# Changing a minibinder against an archaeal phosphatase-domain protein

The target is a tyrosine specific protein phosphatases domain-containing protein from unclassified Euryarchaeota, possibly just one domain of it.

Target sequence: MLYYTIDGGRLGGLPGPAYMEWDFARLRRMGYSVVVSLECDRLNVFEIQDAGFEHKRICVPDFTAPTLDQIDEFLAFVDAKLAERKKVLVHCFAGRGRTGTMLAAYLVHTGMSAESAIREIRERASAAYGSTRGVIEPEQEETLYQYERRIREP

Starting binder: MTEEERLELELDPLVELKARLKEELFDSGFAPEIKAEGKRAQEQISERERRLNAAKRAREAAQ

This is the structural model for those sequences.
Amino acid sequence: MLYYTIDGGRLGGLPGPAYMEWDFARLRRMGYSVVVSLECDRLNVFEIQDAGFEHKRICVPDFTAPTLDQIDEFLAFVDAKLAERKKVLVHCFAGRGRTGTMLAAYLVHTGMSAESAIREIRERASAAYGSTRGVIEPEQEETLYQYERRIREP
Amino acid sequence: MTEEERLELELDPLVELKARLKEELFDSGFAPEIKAEGKRAQEQISERERRLNAAKRAREAAQ
């Protein structure tokens, strides 16, 4: 099962269950109990919930970048779950572009530069997937720099 | 063939096309024309999903 983690394992990123079969029991044993889905359709939410996960959807259409409002929604949700001492999984279709963007946004949110956050996510994803291919696309990268500018220069 | 069955059959090749377009996008260094094709394929998938879900709701309401 392909996945990578950040923030000491409190967040994980992986391909969606429609792309790659999930070992739900293993994910639960690793301590994950929350799933954020970035897919807009073709997702069996009941299967995720039946496996014991709390589920949140933030629909980012494939081939696009999340909006700054969607980044805010994601980070507010994640902050709340981490405050409850829960661990969060984030997925899209291939687990590369949209997932990597949200996880990099989390790293920026916690104090990293956008440049360093993108590099960190690409390194972790490459170690898990065998390449940086498709990890944070150019439009998604630009959105992360916009997010960084906003939180540093209100 | 039911509306649901027909839509499911139409969705399979569109999902395959989307997956192929993602690979082509990565291989091309994110060429804008391939990205546009991917967005169109995703729009076609979303439209059929809306119709499929409506058909399923109508069937369940009739039961």

All structures and binding changes described here are computational predictions, not experimental observations.

## Around the target's Phe63

Changing the binder's Leu25 to Arg is likely a wash against the starting design, which remains the current lead. Like leucine, arginine rests against the target's Phe63, and it adds a salt bridge to the target's Glu137. Elsewhere, binder Asp27 loses its bridge to target Arg133, so gains and losses may cancel.

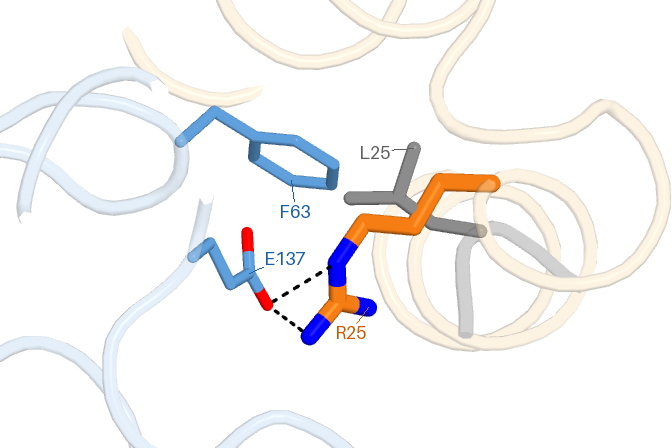
Leu25 to Arg near the target's Phe63 and Glu137, with the old side chain gray, the new one orange and target residues blue. Only one of the repeated predictions is pictured each time, with dashes for its possible hydrogen bonds; only those that persist from model to model count as bonds in the text.

Consider Gly38 to Tyr, which is predicted to worsen binding greatly. The glycine, in the binder's second helix, only grazes the target's Phe63, and with tyrosine no reliable bound arrangement emerges. There may be no room for a ring here.

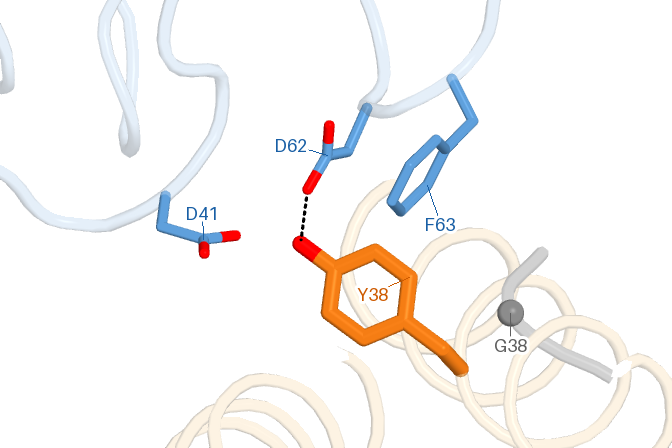
Gly38 to Tyr, with the target's Asp41, Asp62 and Phe63.

The bottom line on Lys39 to Glu is improved predicted binding, and this variant becomes the current lead. Lysine leans on the target's Phe63, whereas glutamate only brushes Phe63 and Thr64. The benefit may be indirect, since binder Lys35, one helical turn away, gains a hydrogen bond to the Phe63 backbone.

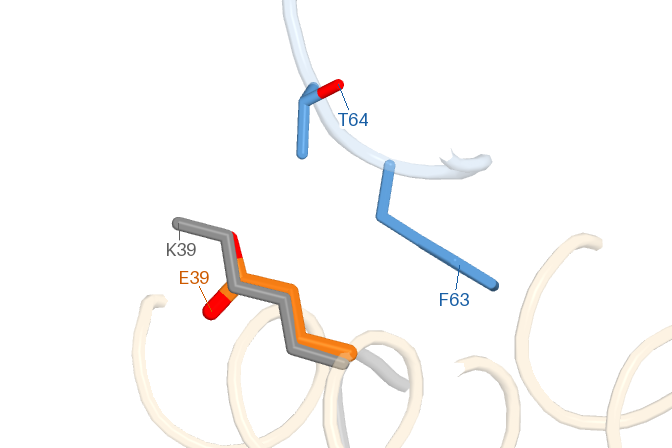
Lys39 to Glu beside the target's Phe63 and Thr64.

## At the target's Asp41 and Arg42

Carrying Glu49 to Asp, the binder is expected to bind far better than the current lead, and the change is kept. Both acids, late in the second helix, touch the target's Asp41 and form a salt bridge with its Arg42. The shorter aspartate also packs against Arg42, suggesting a snugger fit with the same charge pairing.

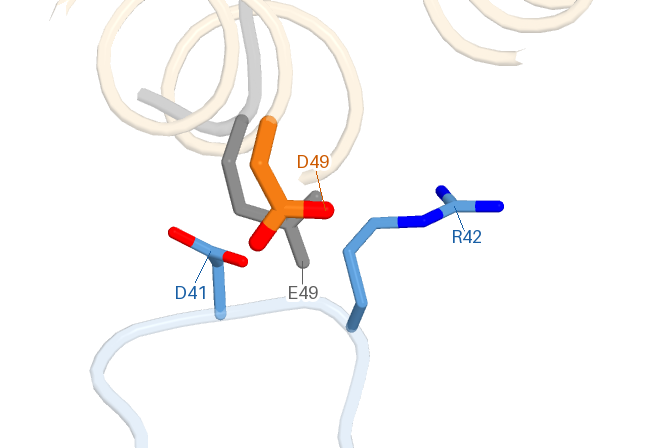
Glu49 to Asp, with the target's Asp41 and Arg42.

## The first helix and its partner across the bundle

Lys22 to Met is likely a setback. This first-helix lysine forms salt bridges with the target's Asp62 and Glu137 while lying against Phe63. Methionine keeps the Phe63 contact and reaches target Phe93, but the extra hydrophobic packing apparently cannot replace the charge pairing.

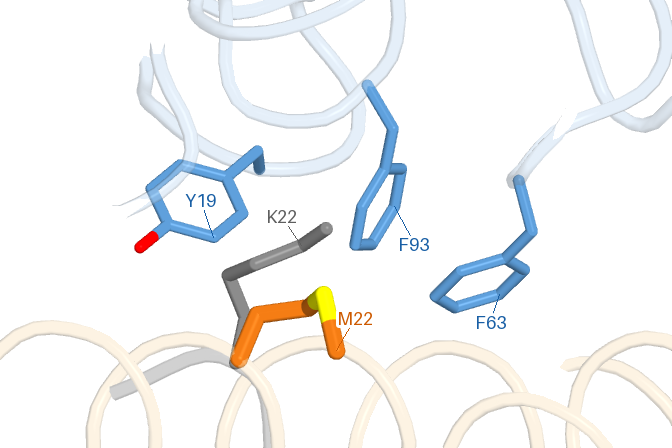
Lys22 to Met near the target's Tyr19, Phe63 and Phe93, with the old binder laid onto the new pose.

Take Phe26 to Met, which is predicted to improve binding and is carried into the current lead. Phenylalanine, late in the first helix, covers the target's Arg133 and Gly134, while methionine retains only Arg133. Binder Leu21 now meets target Phe63, so the flexible side chain may let the helix settle more favorably.

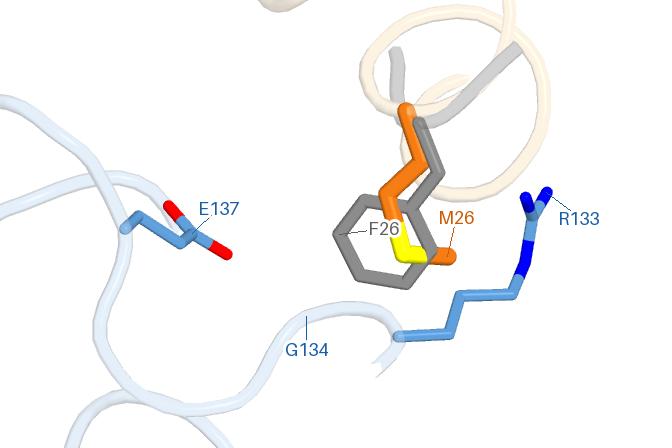
Phe26 to Met, with the target's Arg133, Gly134 and Glu137.

For Gly38 to Pro, the computed verdict is much poorer binding. Proline packs against the target's Phe63 more than glycine does, but binder Leu21 loses that ring and binder Lys22 loses its bridge to target Glu137. The added bulk probably disturbs the fit, and proline also tends to distort helices.

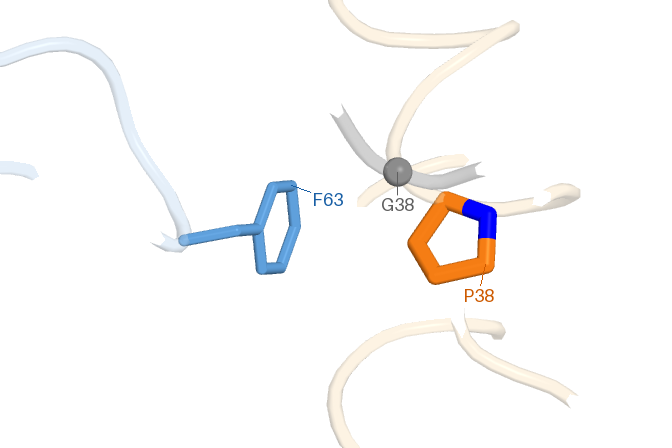
Gly38 to Pro next to the target's Phe63.

With Lys18 to Phe, the binder is modelled to bind far worse than the current lead. This first-helix lysine lies against the target's Asp62 and Phe63 and forms a salt bridge with Asp62. The variant has no dependable placement, plausibly because a rigid, neutral ring cannot satisfy that acid.

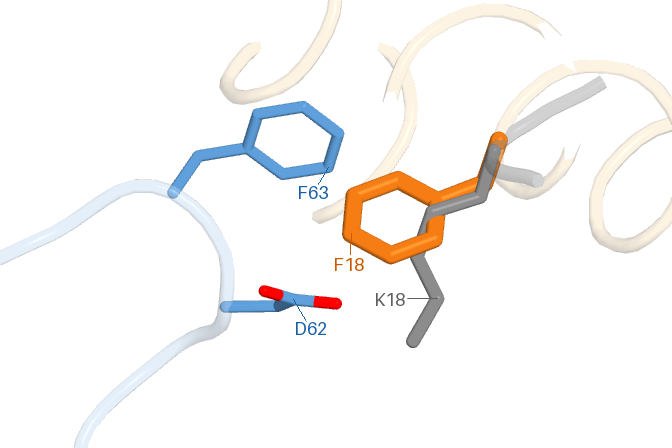
Lys18 to Phe by the target's Asp62 and Phe63, with the variant laid onto the earlier design's pose.

Lys22 to Gln is likely a major setback. Glutamine still touches the target's Phe63 and hydrogen-bonds to Asp62, but the salt bridges to Asp62 and Glu137 disappear. Together with the methionine variant, this suggests that positive charge matters here, beyond length or polarity.

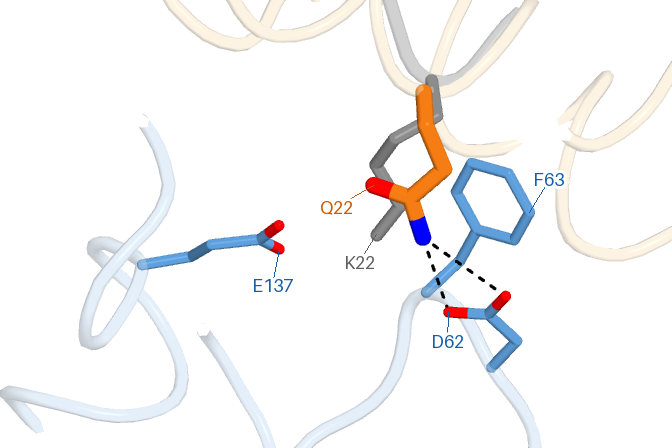
Lys22 to Gln among the target's Asp62, Phe63 and Glu137.

Consider Leu25 to Asp, which is expected to weaken binding sharply. Leucine packs against the target's Phe63, whereas the aspartate variant cannot be positioned with confidence. Arginine was tolerated, perhaps because its long chain can still cover the ring; aspartate is short and would bring negative charge near target Glu137.

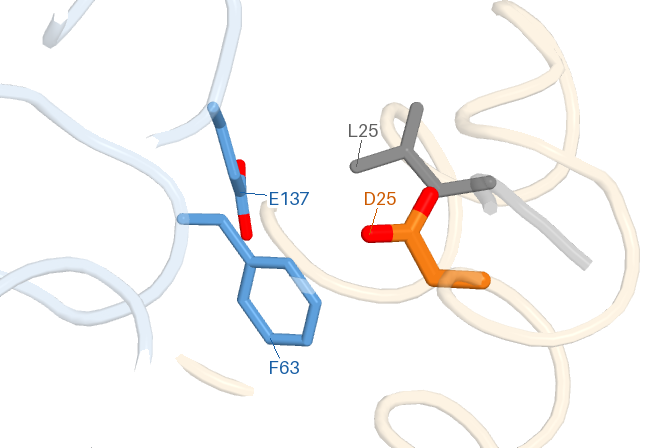
Leu25 to Asp, with the target's Phe63 and Glu137.

The bottom line on Gly38 to Ser is much poorer predicted binding. Serine presses on the target's Phe63, which glycine merely skims, and the binder shifts. Binder Lys18 loses both that ring and its bridge to target Asp62. Even a small side chain seems to crowd this spot.

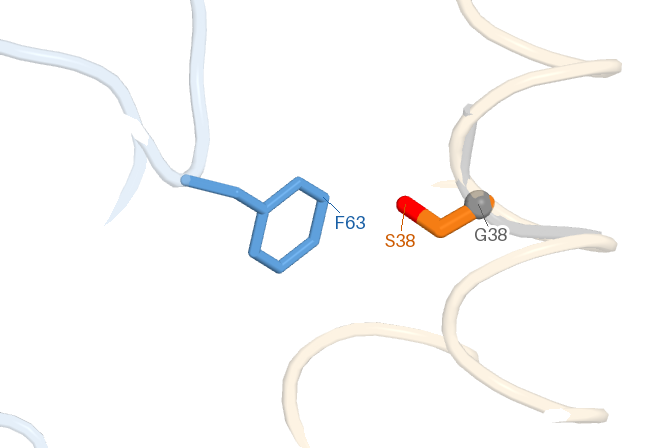
Gly38 to Ser beside the target's Phe63, with the old binder laid onto the new pose.

## The flanks of the target's Arg42 and Phe63

Carrying Val15 to Asp, the binder is predicted to bind far worse than the current lead. Valine, in the first helix, hardly reaches the target's Arg42, while aspartate forms a salt bridge with it. However, binder Leu11 loses its packing on Arg42, and binder Asp49 its hydrogen bond to that residue's backbone. The new bridge may come at the expense of a better arrangement.

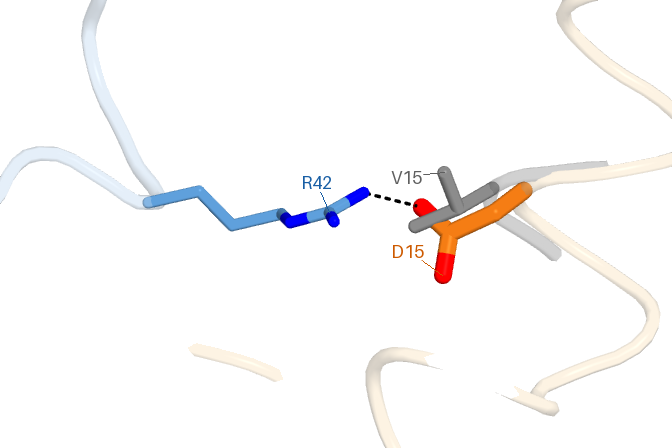
Val15 to Asp near the target's Arg42.

Leu21 to Phe is likely a large step backward. Leucine sits against the target's Phe63, but the bigger phenylalanine scarcely meets it. Binder Gln42 also loses contact with target Pro61, and binder Asp49 its backbone hydrogen bond to target Arg42, suggesting that a poor local fit spreads across the interface.

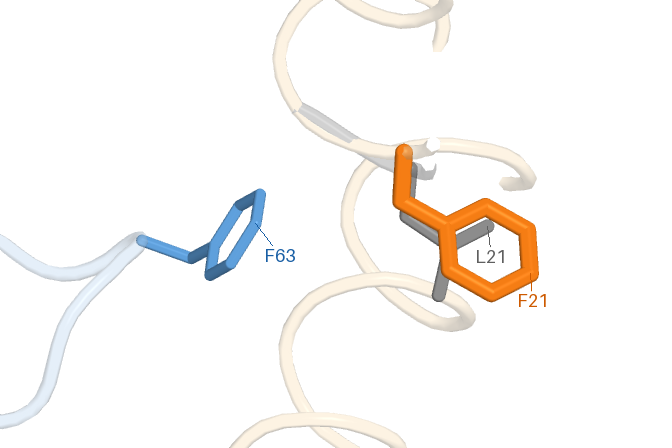
Leu21 to Phe beside the target's Phe63.

Take Ile45 to Asp, which is computed to worsen binding severely. Isoleucine, in the second helix, packs against the target's Arg42, and the variant yields no trustworthy complex. An acid might seem a natural partner for arginine, but this position probably needs a hydrophobic surface against its long side chain.

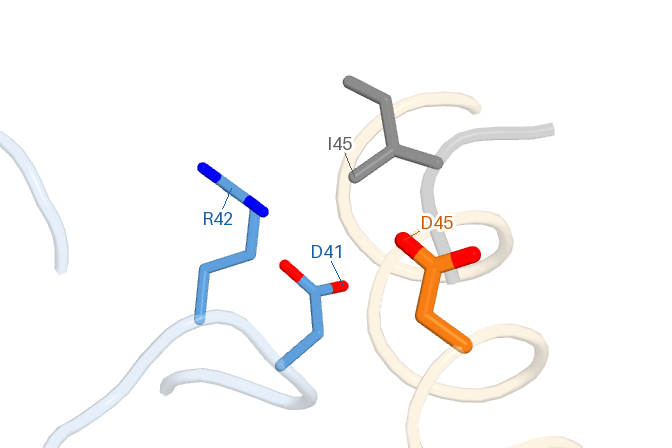
Ile45 to Asp by the target's Asp41 and Arg42, with the variant laid onto the earlier design's pose.

## Between the target's Asp62, Phe63 and Thr64

For Gly38 to Lys, the prediction is much poorer binding. Glycine's glancing contact with the target's Phe63 gives way to no convincing bound arrangement, despite the nearby target acids. Every replacement tried here fares badly, which points to a lack of space.

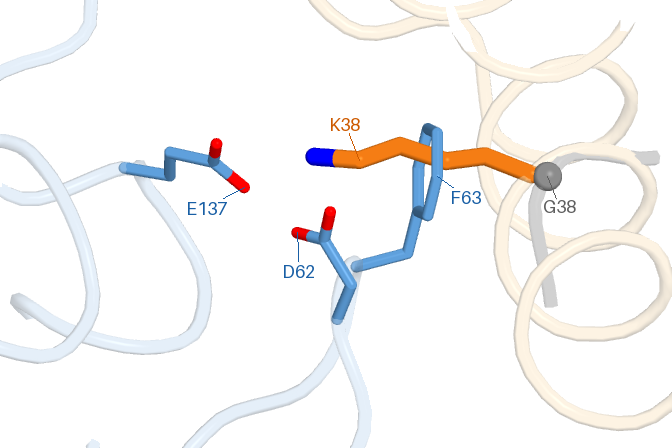
Gly38 to Lys near the target's Asp62, Phe63 and Glu137, with the variant laid onto the earlier design's pose.

With Lys22 to Tyr, the binder is expected to bind far worse than the current lead. Tyrosine touches the target's Tyr19, Asp62, Phe63, Phe93 and Ala94 and hydrogen-bonds to Asp62. Yet lysine's salt bridges vanish, the binder shifts, and its Lys18 and Leu21 leave Phe63. Broader contact apparently does not compensate for the missing charge.

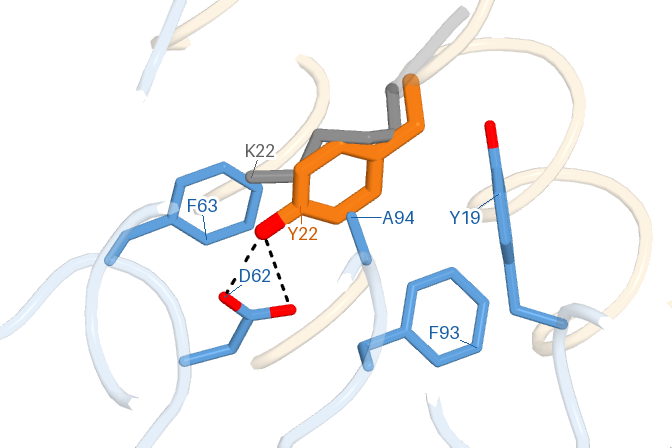
Lys22 to Tyr among the target's Tyr19, Asp62, Phe63, Phe93 and Ala94, with the old binder laid onto the new pose.

Glu39 to Asp is likely a serious setback. In the current lead, glutamate rests on the target's Thr64, despite lying near the like-charged target Glu139. Aspartate loses that packing and only brushes target Asp62 and Phe63, while binder Lys35 stops packing on Glu139. Since both acids carry the same charge, reach probably matters here.

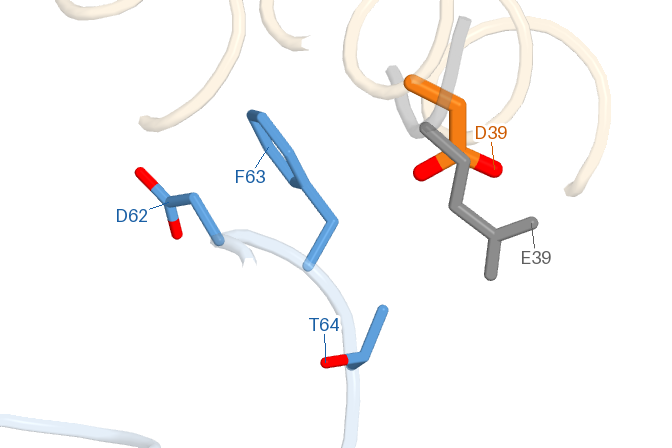
Glu39 to Asp, with the target's Asp62, Phe63 and Thr64.

## The whole interface

The best design overall combines Lys39 to Glu, Glu49 to Asp and Phe26 to Met. It is predicted to bind far better than the start, with a confidently modelled interface.

Final binder: MTEEERLELELDPLVELKARLKEELMDSGFAPEIKAEGERAQEQISERDRRLNAAKRAREAAQ

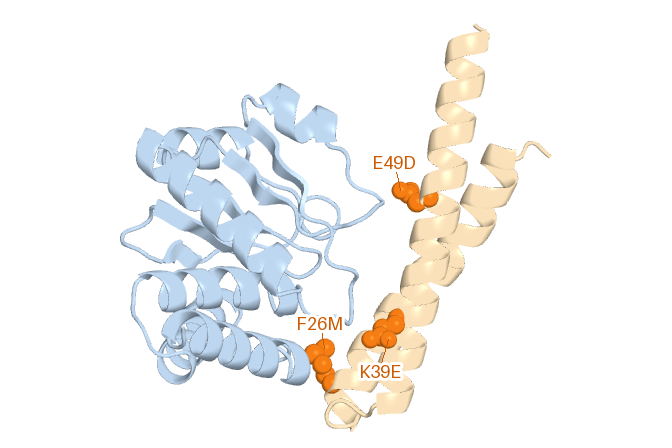
The final complex, with the target pale blue, the binder pale orange and side chains that differ from the start as orange spheres.

The predictions favor surrounding the target's Phe63 with the binder's Leu21, Leu25 and the long chains of Lys18 and Lys22, while Gly38 leaves room. Both lysines pair with target Asp62, and Lys22 also with Glu137. At the target's Arg42, they favor hydrophobic packing from binder Leu11 and Ile45, plus a short acid at position 49. Binder Gln42 and Ser46 hydrogen-bond to target Asp41, though neither was varied.

Toward the other end, the predictions prefer flexible methionine at binder position 26 against target Arg133, which also pairs with binder Glu23 and Asp27. They prefer glutamate at binder position 39, beside a Lys35 that holds the target's Phe63 backbone and Glu139.

They argue against adding a side chain at binder position 38, removing the charge at 18 or 22, placing a ring at 21, or putting aspartate at 15, 25, 39 or 45. A new contact appears worthwhile only when the surrounding fit survives.